Scientist: The starting design is an antibody Fv against a YqcC family protein from Anaerobiospirillum.

Target: MSKHHQHKKQHDRKAIAEHLQQLEDELHALELWGGSAKRPSDQVLAQLSPMGINEIEFHEWLEYVLVERFRELLEQELPLPDYMLVHTYAQEVYRGEWGKYRKLIGILQELDKLISIREAEQK

Starting design: VH: EVQLVQSGAEVKKPGSSVKVSCKASGYIFTIFIMHWVRQAPGQGLEWIGEIIAFEETANYNQKFKDRATLTVDKSTSTAYMELSSLRSEDTAVYYCARDLGPFFSMGELGIWGQGTLVTVSS VL: DIQMTQSPSSVSASVGDRVTITCKASQGIKIYIAWYQQKPGKSPKLLIYAAGNRASGVPSRFSDSGSGTDFTLTISSLQPEDFATYFCQQTLSTPLTFGGGTKVEIK

With each chain numbered sequentially, how does it sit?

Colleague: The structures and binding effects are all computed, not measured, and may be mistaken. In CDR-H3, VH F103 and F104 lie against a hydrophobic target surface that includes helical W61, F70 and Y89 and loop residues P81, M84 and L85. CDR-H2 meets target Y83 and R118, while CDR-H1 covers target P50 and M51. VL contributes little.

Scientist: How is binding affected by VH F103M with VL K30L?

Colleague: Negatively, in the prediction. VH F103 contacts target I53, W61, L85, V86 and Y89, whereas VL K30 in CDR-L1 only grazes Q76 and L78. The variant has no reliable pose. Flexible methionine may fill that surface less well than a ring, but neither replacement is isolated.

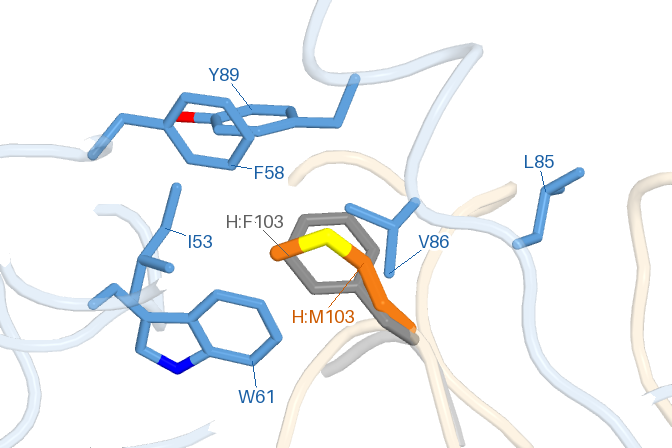
VH F103M, old side chain gray and new orange, with target residues including W61, L85 and Y89 in blue. In every panel, a dashed line is a polar contact in that particular model; only those that persist from model to model count as bonds in the text.

Scientist: Is the interaction likely to be reinforced by VH G101I with VH F104Y?

Colleague: No, it is predicted to be undermined. Both lie in CDR-H3, where G101 has no lasting contact and F104 touches target W61, F70, P81 and M84. The new placement is uncertain, so contacts cannot explain the result, though losing glycine may restrict the loop's shape.

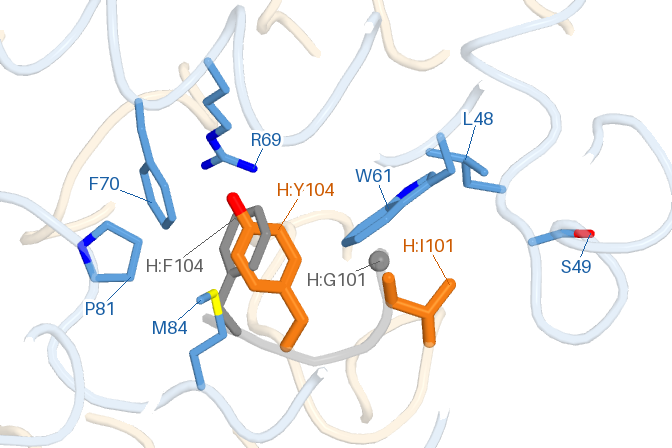
VH F104Y and G101I with target residues including W61, F70, P81 and M84.

Scientist: Is the variant with VH E50W and R98F a gain, a loss or neutral for binding?

Colleague: A predicted loss. VH E50 in CDR-H2 forms a salt bridge with target R118, despite the like charge of D82 nearby, and VH R98 in CDR-H3 rests against target P50. Tryptophan cannot keep that bridge, but without a dependable pose the cause stays open.

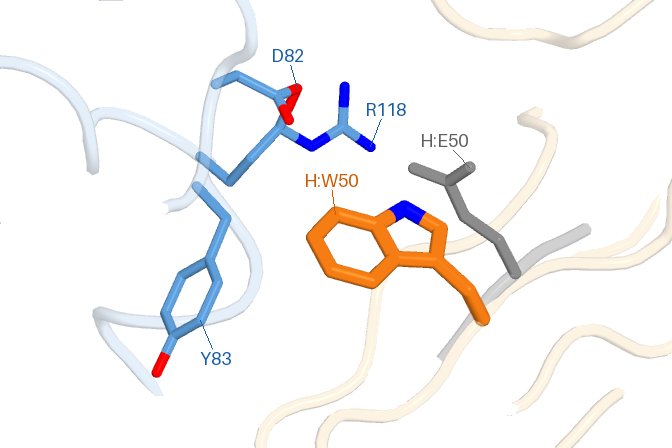
VH E50W with target D82, Y83 and R118.

Scientist: How do VH E50A and N59R affect binding?

Colleague: Negatively, as modelled, so the start remains the working design. Both original CDR-H2 residues contact target R118. The variant cannot be placed with confidence, but removing an acid and adding a positive charge beside an arginine plausibly turns attraction into repulsion.

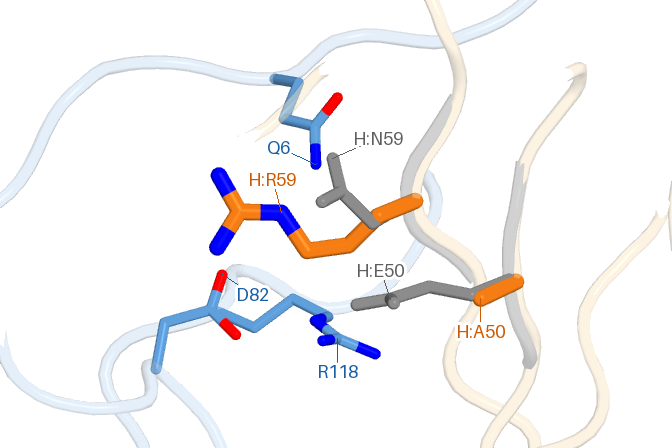
VH N59R and E50A, laid onto the earlier pose, with target Q6, D82 and R118.

Scientist: Are VH F54E and F104Y likely to reinforce the interaction?

Colleague: Yes, the predicted improvement is large, and this becomes the working design. VH E54 in CDR-H2 keeps the contact with target L85 but gives up T88, while VH Y104 keeps phenylalanine's partners. The pose shifts, bringing VH I28, I33 and P102 against target Y89, Y83 and P50, respectively. VH E50 is also no longer close to target D82. Better seating and less repulsion may explain the gain, though neither replacement alone can take credit.

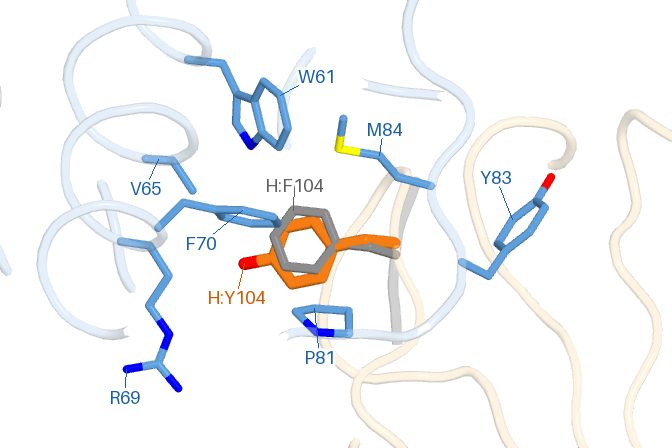
VH F104Y with target residues including W61, R69, F70 and M84.

Scientist: How would you label VH Y27V with I52Y: gain, loss or neutral?

Colleague: A large predicted loss. VH Y27 in CDR-H1 only brushes target S49, while VH I52 in CDR-H2 lies against Y83. Tyrosine might crowd that spot, but no trustworthy pose is available to show it.

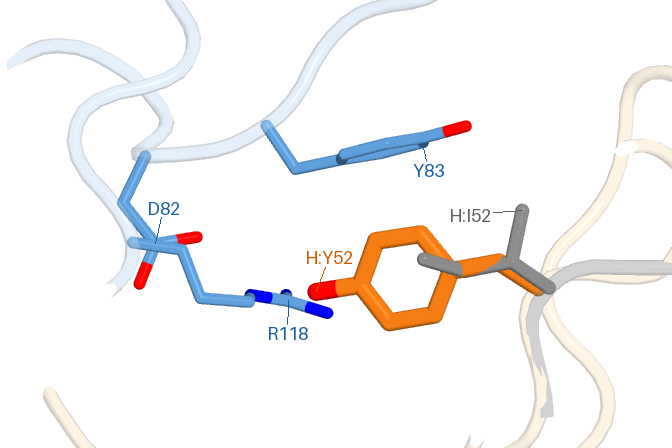
VH I52Y, laid onto the earlier pose, with target D82, Y83 and R118.

Scientist: What does VL K30Y alone do to binding?

Colleague: It improves predicted binding and joins the working design. Like lysine, this CDR-L1 tyrosine contacts target L78 and P79, and its ring probably suits those nonpolar loop residues better. Elsewhere, VH R98 and L100 gain hydrogen bonds to target S49, while VH P102 leaves P50.

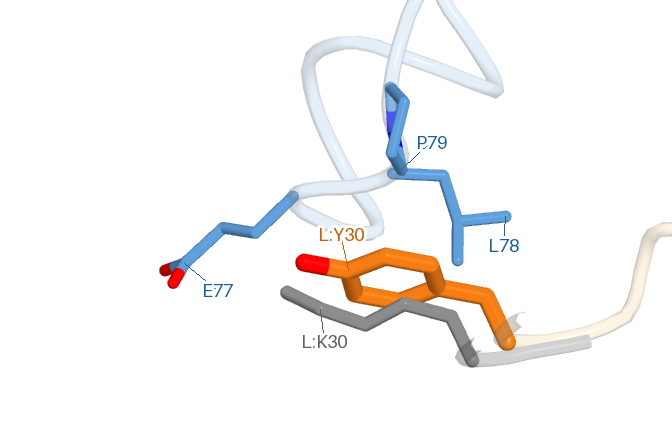
VL K30Y with target E77, L78 and P79.

Scientist: Would VH I52V with VL I31F reinforce the interaction?

Colleague: No, it is expected to weaken. VH V52 still meets target Y83, and VL F31 in CDR-L1 still meets L78, but VH E55 loses its contact with Y83. The smaller valine may support that region less well, or phenylalanine may be too bulky.

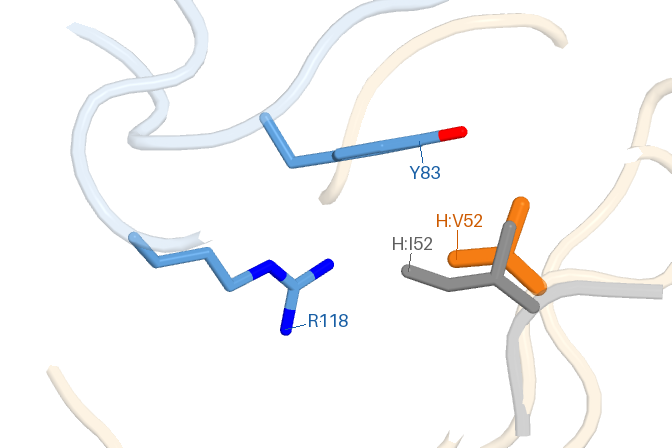
VH I52V with target Y83 and R118.

Scientist: Gain, loss or neutral for VH Y104D with M106W?

Colleague: A large computed loss. In the working design, VH Y104 contacts target W61, F70, P81 and M84 and hydrogen-bonds to R69. Aspartate trades all that for a salt bridge with R69. VH W106, also in CDR-H3, reaches target R69, L73 and P81, where methionine merely skims R69. The pose shifts, and hydrogen bonds to target S49 and Y83 disappear. The new contacts apparently cannot make up for leaving the hydrophobic patch.

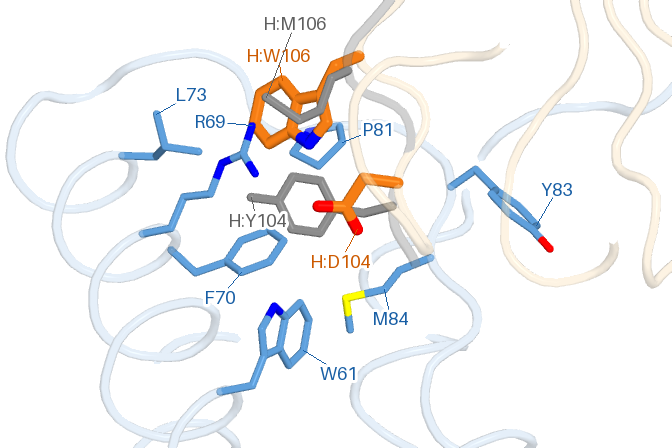
VH Y104D and M106W with target residues including W61, R69, L73 and P81.

Scientist: How is binding affected by VH Y104L with VL Y32A?

Colleague: Very negatively, by prediction. VH L104 keeps target F70 and M84 but loses W61, P81 and the bond to R69. In CDR-L1, VL Y32 lies against target P79 and hydrogen-bonds to its backbone, while alanine does neither. Bonds to target S49 and D82 also go. Either replacement could be responsible.

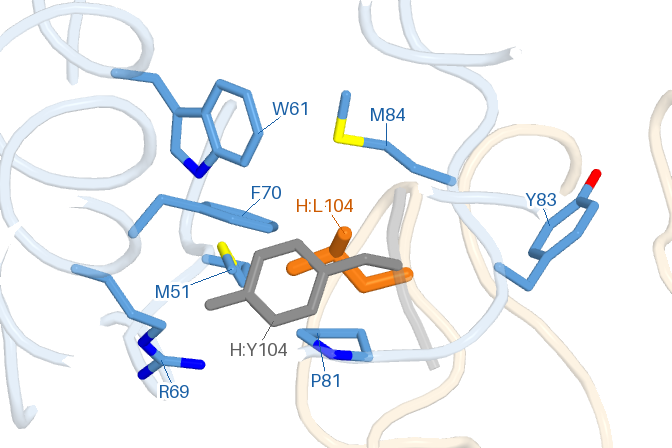
VH Y104L with target residues including W61, F70, P81 and M84.

Scientist: Is VL I31W likely to reinforce the interaction?

Colleague: No, it is predicted to undermine it severely. Tryptophan touches target L78 as isoleucine does, but VH R98 and L100 lose their hydrogen bonds to target S49. Extra bulk here may disturb the seating of the whole Fv, which also fits the variant containing VL I31F.

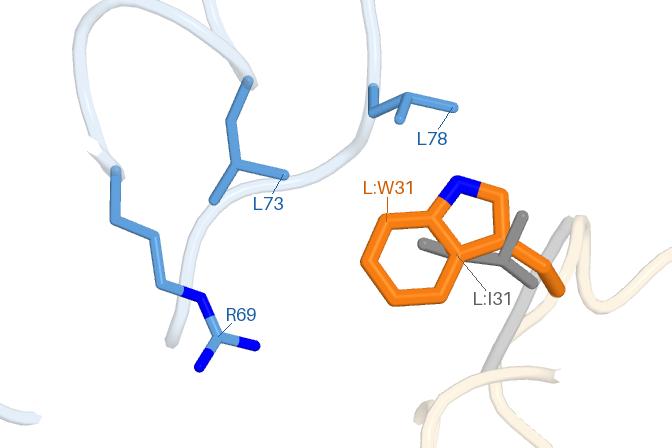
VL I31W with target R69, L73 and L78.

Scientist: Which label fits VH Y104I and G107N together with VL T94L?

Colleague: A predicted gain, and all three enter the working design. VH I104 loses the bond to target R69 but retains W61, F70, P81 and M84, so a ring seems unnecessary there. VH N107 in CDR-H3 grazes target R118 and VL L94 in CDR-L3 leans on it, where neither predecessor has a steady contact. VH E55 also gains a hydrogen bond to target Y83. The contributions cannot be separated.

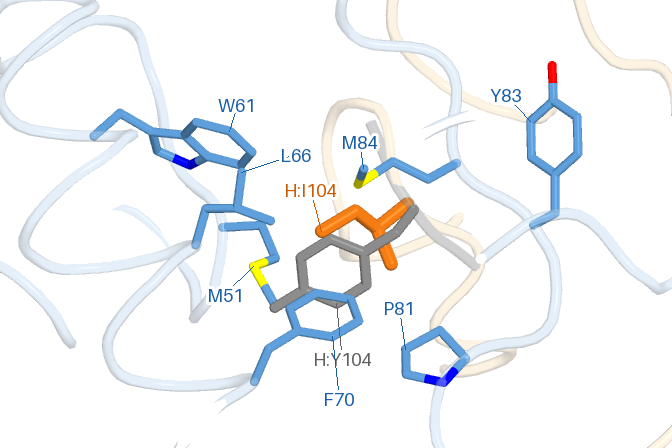
VH Y104I with target residues including W61, F70, P81 and M84.

Scientist: How does binding respond to VH P102L with VL Y32S?

Colleague: It is predicted to fall sharply. VH L102 in CDR-H3 adds target I53 to proline's contact with W61, but VL S32 scarcely reaches target P79 and loses the bond to its backbone. VL Y30 comes away from target L78, VH I31 from Y89, and VH E55 from L85. Both variants that shrink VL Y32 fare badly, suggesting it matters, although each carries another replacement.

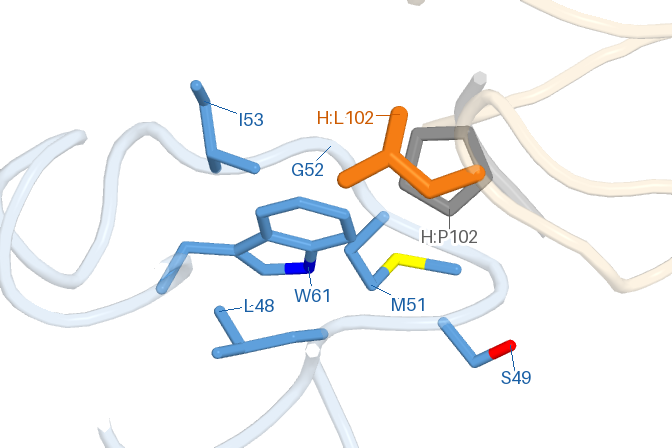
VH P102L with target residues including M51, I53 and W61.

Scientist: Are VH D99E and VL L94D likely to strengthen the interaction?

Colleague: Yes, it is modelled as stronger, and both are carried forward. VH position 99 in CDR-H3 has no stable target contact before or after, and VL D94 gives up leucine's contact with target R118. Elsewhere, VH R98 bonds to the backbone of target L48, VH P102 regains P50, and VH F103 exchanges I53 for M51. Direct contacts do not explain the gain, so the effect may be indirect.

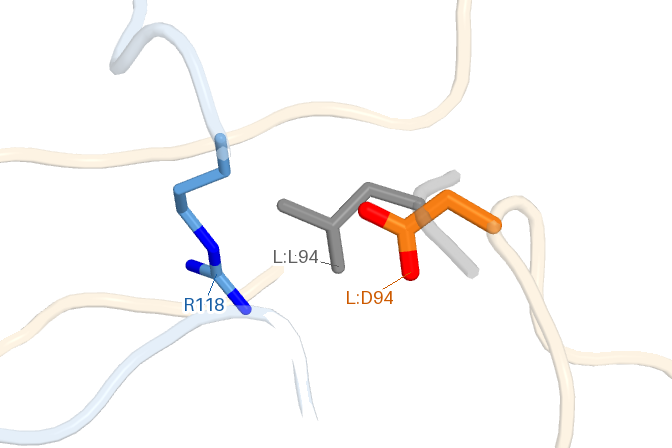
VL L94D with target R118.

Scientist: Which design ranks best overall?

Colleague: That last variant, with a confidently modelled interface and far better predicted binding than the start. It carries VH F54E, D99E, F104I and G107N, plus VL K30Y and T94D.

Final design: VH: EVQLVQSGAEVKKPGSSVKVSCKASGYIFTIFIMHWVRQAPGQGLEWIGEIIAEEETANYNQKFKDRATLTVDKSTSTAYMELSSLRSEDTAVYYCARELGPFISMNELGIWGQGTLVTVSS VL: DIQMTQSPSSVSASVGDRVTITCKASQGIYIYIAWYQQKPGKSPKLLIYAAGNRASGVPSRFSDSGSGTDFTLTISSLQPEDFATYFCQQTLSDPLTFGGGTKVEIK

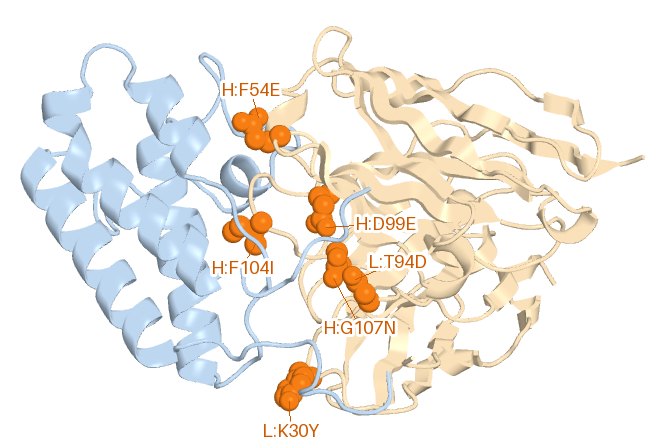
The whole final complex, target pale blue and binder pale orange, with side chains that differ from the start as orange spheres.

Scientist: What does this target want from a binder?

Colleague: The predictions favor a hydrophobic CDR-H3 tip: an aromatic VH F103 against target W61, L85 and Y89, and a residue such as isoleucine or tyrosine at VH 104 that spans target W61, F70, P81 and M84. Backbone hydrogen bonds from VH F103 and S105 to target L85 and Y83 anchor that loop.

Alongside it, they favor tyrosines at VL 30 and 32 and a compact VL I31 around target L78 and P79, with VH I52 against target Y83 and an acidic VH E50 paired with R118.

They argue most directly against a bulky ring at VL 31. From combined replacements, they also caution against charge at VH 104, small residues at VL 32, and removing the acid or adding positive charge beside target R118.